The target is a nuclear transport factor 2 family protein from Herbidospora, and the sequence used may represent a single domain of it. The binding site combines the faces of several β-strands with neighbouring helices and loops, and mixes hydrophobic and charged side chains.

Target sequence: MDPLLPAIQQMIDATNRGDGDALLGAFAEDAVVNVFGRTFEGRDRIAEWNERENIGARTTVVVTGARTTGESTTVAVTVSGEGYNGPGTLTFRTHDTLIDRLDIT

Starting binder, a 123-residue nanobody: QVQLQESGGGLVQPGGSLRLSCAASGFTFSDYDMSWVRQAPGEGREWVSDIYAKRSRPFYADSVKGRFTIARDNVKNTLYLLMDSLKSDDTAVYYCARPPKKRGPLGGFYDHWGQGTQVTVSS

Structure prediction before any mutation:
Amino acid sequence: MDPLLPAIQQMIDATNRGDGDALLGAFAEDAVVNVFGRTFEGRDRIAEWNERENIGARTTVVVTGARTTGESTTVAVTVSGEGYNGPGTLTFRTHDTLIDRLDIT
Amino acid sequence: QVQLQESGGGLVQPGGSLRLSCAASGFTFSDYDMSWVRQAPGEGREWVSDIYAKRSRPFYADSVKGRFTIARDNVKNTLYLLMDSLKSDDTAVYYCARPPKKRGPLGGFYDHWGQGTQVTVSS
């Protein structure tokens, strides 16, 4: 398992401790989160998604694998919380030390 | 038993308008976020719009933003999609879909789907 870049580790740790400000700080200002085709562009929209569907659903993320190719990191996870519980895939793209895109599949 | 039933589809020329309705029963409609999802012939399902149970601004796919409006009437238990400036690319079966009551970060799933209503935009 490849080591996670600091912004990716920050986003996951912030999710697990319920820290919305730290989570948003991991994302670029113009970042995009894509959840099965539903897109949330910019920190304001990402904050709304996080408050309703991530931290607000009391999500816990356990990393089960990670692979980085170029600026793309694919992280295999197990998710638990008030929503769906089970495996998932988080694909992060980073630029200038921040996450500029997260695809959840 | 949860039921979602769409209506209001039809044949319309480019630039035209339609209003879709989705009658909901068998659950407390006002407690649930609701979605419109569409499927064009030979393609996968494409998310169109979300409206939340609590007051919040709706979300729209980029392909429909500025042209479509989602609305709900919690007294009539009805979800709406107001479609303006229709294009041929909007031709699809439109589905009313109910996400789980608690939608987590893997929120690409829906508990229930309606049967769909056909929208056809052609000259």

Numbering is sequential along each chain and follows no antibody scheme. All structures, and all judgements of whether a replacement strengthens, weakens or maintains binding, are computed rather than measured. Each round modifies the parent sequence, meaning the best design so far.

Initially, binder D33 and D50 form salt bridges with target R52 and R38, respectively, and framework W47 rests against target G37 and R38. CDR2 meets the helix bearing target R45, E48 and R52, while CDR3 reaches target F36, V79 and Y84.

In round 1, the R103G/G108R variant is predicted to bind far more weakly than the parent sequence. In the parent's CDR3, R103 lies against target R38 and E53, and G108 grazes target F36. The variant has no reliable bound model, so the loss of one arginine and crowding by the other are both possible causes.

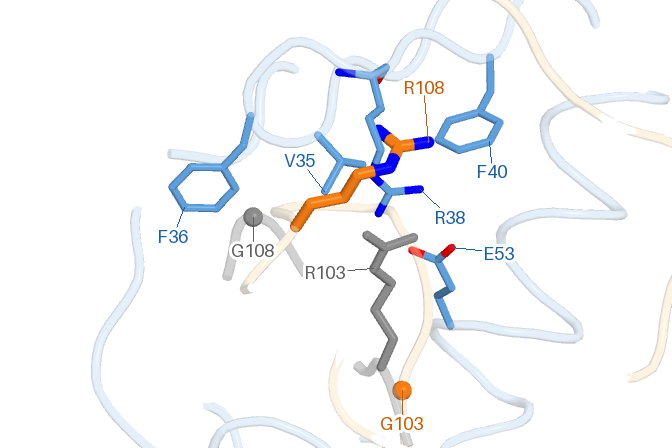
R103G/G108R overlaid on the parent's pose, with old side chains gray, new ones orange and target V35, F36, R38, F40 and E53 blue. Each close-up shows one of several predicted models, with close polar atoms joined by dashes; the text counts only contacts that most of the models share.

Carrying F59R/G104Q in round 2, the binder is expected to attach much less firmly. F59 in CDR2 ordinarily contacts target F40, R45 and E48, while G104 in CDR3 skims target E53, A57, G83 and Y84. Arginine may be repelled by target R45 and glutamine may lack room, but the variant's placement is uncertain.

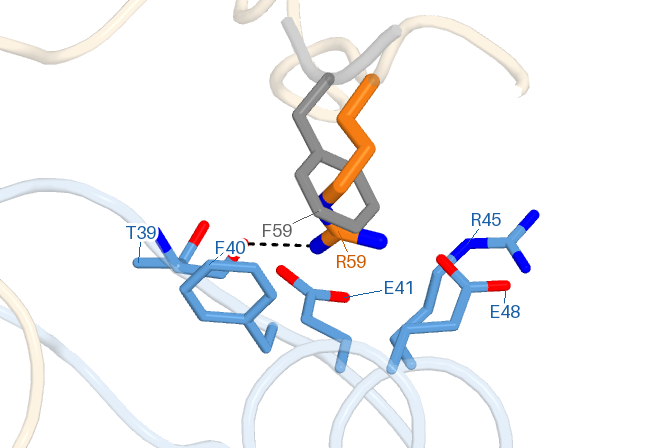
F59R beside target F40, R45 and E48.

Under K54D in round 3, the modelled interaction is strongly favoured. The CDR2 lysine has no stable target contact, and the aspartate only brushes target R52. Elsewhere, binder Y52 gains a hydrogen bond to target E48 and binder D50 settles against target R38, although binder K102 loses its salt bridge to target E82. A negative charge plausibly suits the surroundings of target R52 better than a positive one. K54D is carried forward.

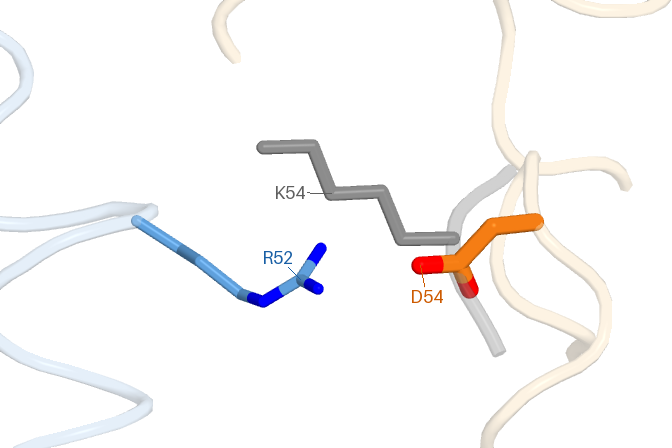
K54D near target R52, with the previous binder overlaid on the new pose.

In round 4, the F59V/P105E variant has much weaker predicted binding. Binder F59 now rests on target R38 and F40, and P105 in CDR3 on target N54 and T59. No dependable pose emerges; shrinking the aromatic side chain and placing a charge within the CDR3 interface could each be costly.

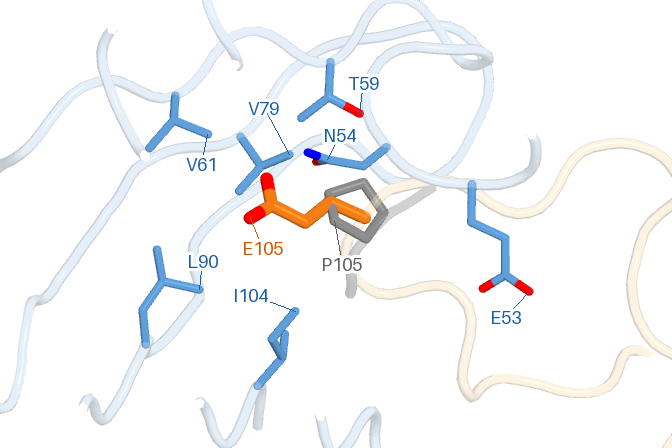
P105E among target N54, T59, V79 and L90.

With L106I/G107T in round 5, the binder is expected to attach about as firmly as before. Isoleucine keeps the leucine's contacts with target V79, Y84 and G88 and adds F36, while threonine engages target V35 more fully than glycine does. CDR3 appears to tolerate this pair without net benefit, and the parent sequence is retained.

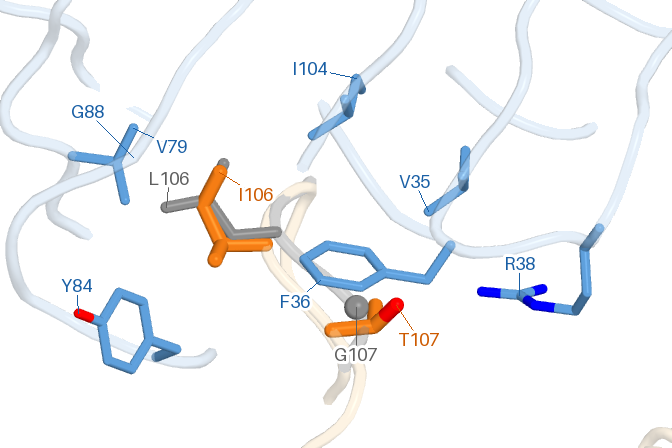
L106I/G107T with target V35, F36, V79 and Y84.

Under Y52L in round 6, interaction is predicted to be strongly disfavoured. The CDR2 tyrosine lies against target E48 and R52 and hydrogen-bonds to E48. Leucine offers neither a flat ring nor a hydroxyl, which probably explains the loss, although the variant cannot be placed with confidence.

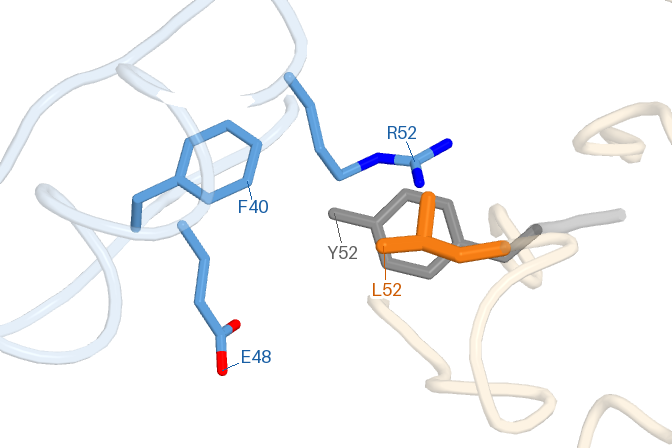
Y52L beside target F40, E48 and R52.

In round 7, the G104F/L106D variant shows far weaker computed binding. A bulky ring replaces a glycine close to target E53, A57 and G83, and a carboxylate replaces the leucine on target V79, Y84 and G88. Crowding and the cost of burying a charge are plausible explanations, with no trustworthy structure to distinguish them.

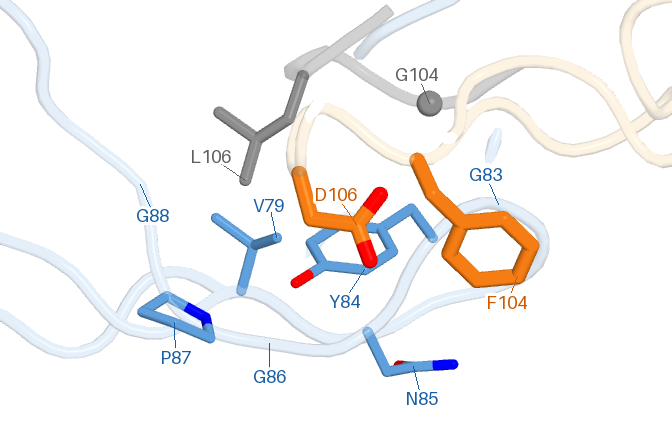
G104F/L106D overlaid on the parent's pose, near target V79, G83, Y84 and G88.

Carrying F59T/G108V in round 8, the binder is predicted to hold less firmly. Threonine keeps the contact with target F40 but loses that with R38, while valine meets target F36 more fully. Binder W47 and D50 also lose packing against target G37 and R38, respectively, suggesting that loosening here outweighs contacts gained elsewhere.

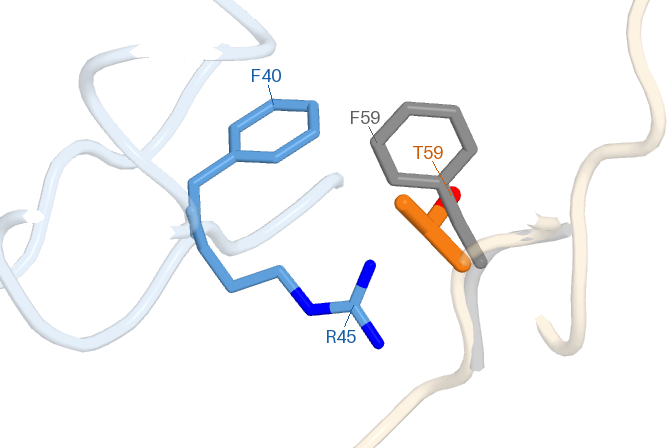
F59T near target F40 and R45, with the parent overlaid on the new pose.

Under R103G/L106A in round 9, the computed interaction is heavily disfavoured. Both replacements shorten CDR3 side chains, one lying on target E53 and the other on target V79, Y84 and G88. Lost packing is a likely cause, but the bound arrangement is unresolved.

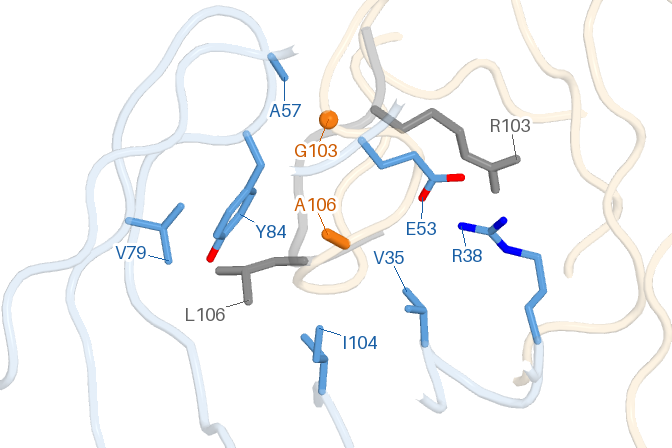
R103G/L106A with target R38, E53, V79 and Y84.

In round 10, the F59V/L106D variant is predicted to bind more weakly. Valine retains only target F40 and aspartate only target Y84, and binder Y52 loses its hydrogen bond to target E48. The penalty is milder than in rounds 4 and 7, hinting that P105E and G104F contribute to those losses, although effects need not be additive.

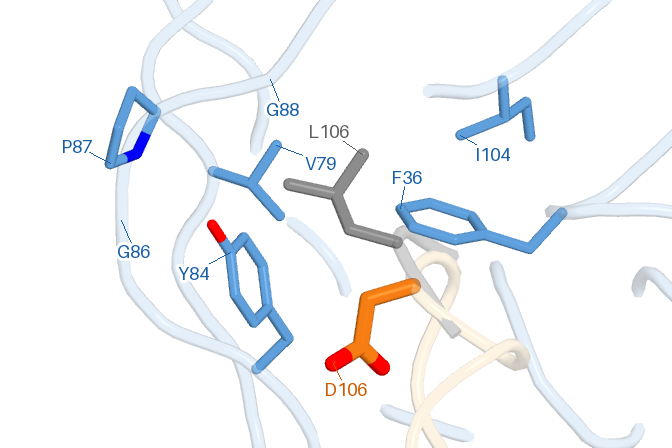
L106D beside target V79, Y84 and G88.

With F59E in round 11, the binder is expected to attach less firmly. Glutamate forms a salt bridge with target R45, but approaches the like-charged E48 and gives up contact with R38. The hydrogen bond from binder Y52 disappears again. This patch of mixed charge seems better served by a neutral aromatic ring.

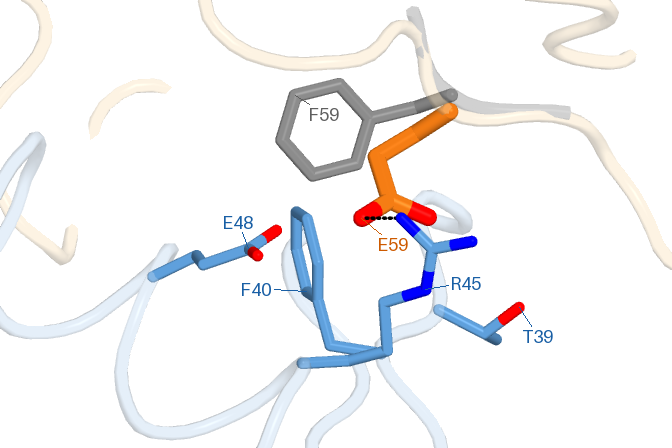
F59E near target F40, R45 and E48, with the parent overlaid on the new pose.

Under R103E in round 12, the predicted interaction is strongly disfavoured, and no convincing pose is found. The parent's arginine sits near the like-charged target R38 but also lies against target E53. Glutamate may be repelled by the latter, so an apparent charge conflict is insufficient reason to reverse a charge.

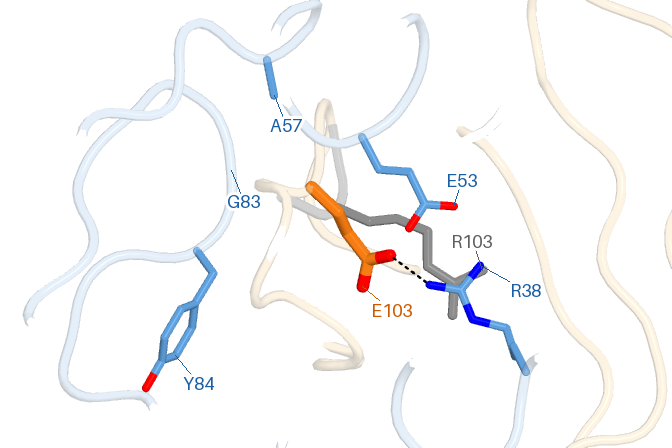
R103E with target R38, E53 and Y84.

In round 13, the K102R/P105L variant has stronger predicted binding. Arginine keeps the lysine's contact with target E82, adding a salt bridge to it and a hydrogen bond to the target R52 backbone. Leucine reaches a largely hydrophobic pocket of target W49, T59, V79, L90 and I104. It also forms a backbone hydrogen bond with target E53, perhaps through the amide hydrogen that proline lacks. Either replacement could drive the gain, and both are carried forward.

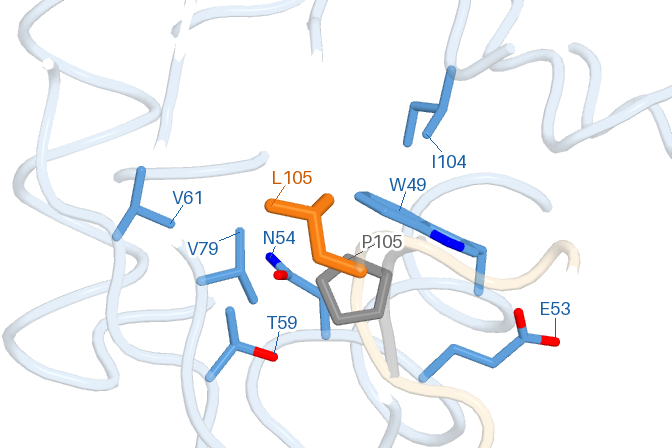
P105L among target W49, E53, T59, V79 and I104.

Carrying L105N in round 14, the binder is expected to attach far less firmly. Asparagine keeps the backbone bond and adds hydrogen bonds to target T59 and the backbone of G81, E82 and Y84, but abandons W49, L90 and I104. Binder L106 also leaves target Y84. The new bonds apparently cannot repay the lost packing and the cost of stripping water from an amide.

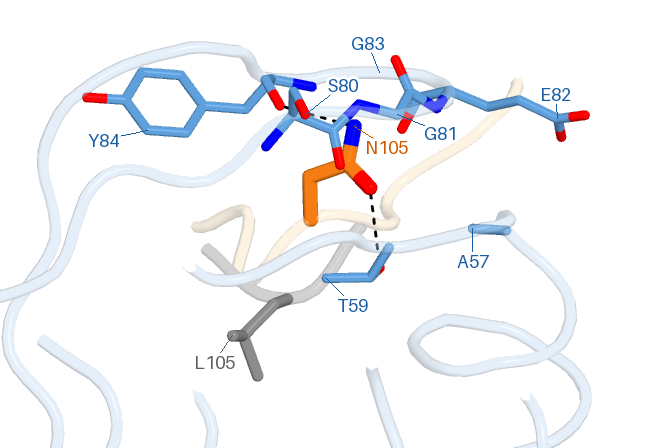
L105N beside target T59, G81, E82 and Y84.

Under R102M/L105T in round 15, the modelled interaction is essentially unaffected. Methionine touches target A57 and E82 without a salt bridge. Threonine keeps the backbone bond to target E53 and exchanges the leucine's packing for hydrogen bonds to target N54 and T59. A compact polar residue may therefore fit here, unless methionine is masking a loss. The parent sequence is retained.

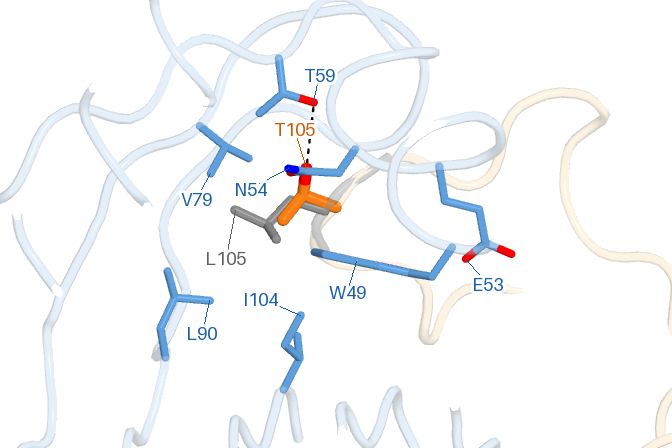
L105T among target W49, E53, N54 and T59.

In round 16, the P58A/L106F variant is predicted to bind more strongly. Neither proline nor alanine at CDR2 position 58 makes a stable target contact. Phenylalanine keeps target V79, Y84 and G88 and extends to F36, V77, T89, L90 and I104, although binder R102 loses its salt bridge. Fuller coverage of this hydrophobic surface is the likeliest explanation, but an indirect effect of P58A is not excluded. Both replacements are kept.

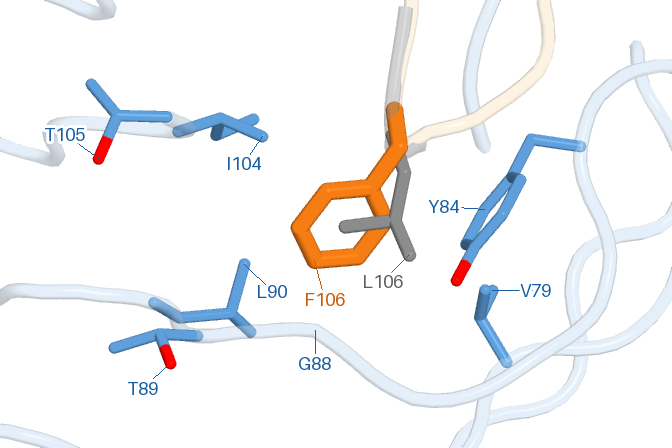
L106F against target V79, Y84, L90 and I104.

The best design overall carries K54D/P58A/K102R/P105L/L106F. Its interface is confidently modelled, and its predicted binding is far stronger than that of the starting nanobody.

Final sequence: QVQLQESGGGLVQPGGSLRLSCAASGFTFSDYDMSWVRQAPGEGREWVSDIYADRSRAFYADSVKGRFTIARDNVKNTLYLLMDSLKSDDTAVYYCARPPKRRGLFGGFYDHWGQGTQVTVSS

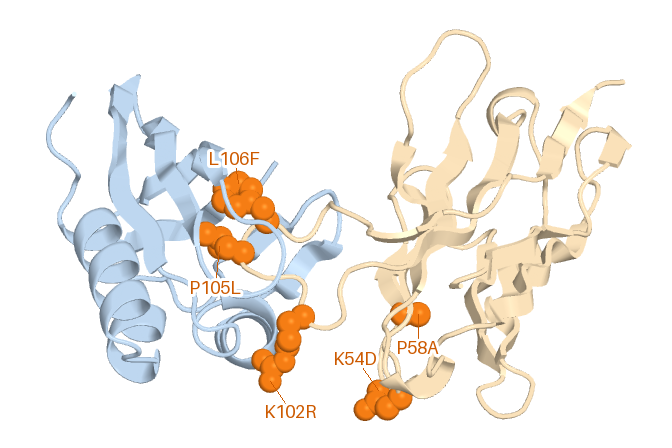
The final complex, with the target pale blue, the binder pale orange and side chains that differ from the start as orange spheres.

The predictions favour a binder whose CDR3 fills the hydrophobic surface around target V79, L90 and I104, with leucine at 105 and phenylalanine at 106. Nearby, they favour arginine at binder 103 against target E53 and a long side chain at 102 against target E82; methionine at 102 with threonine at 105 is a comparable alternative. In CDR2, they favour tyrosine at 52 for target E48 and R52, aspartate over lysine at 54, and phenylalanine at 59 over target R38 and F40. Binder D33, W47, D50 and F109 also support the modelled interface but are untested. The predictions argue against asparagine at 105, leucine at 52 and glutamate at 59 or 103. On the evidence of paired replacements only, they also discourage enlarging G104, truncating R103, shrinking F59, placing an acid at 105 or making 106 small or acidic. Added hydrogen bonds or salt bridges do not reliably compensate for lost packing in these models.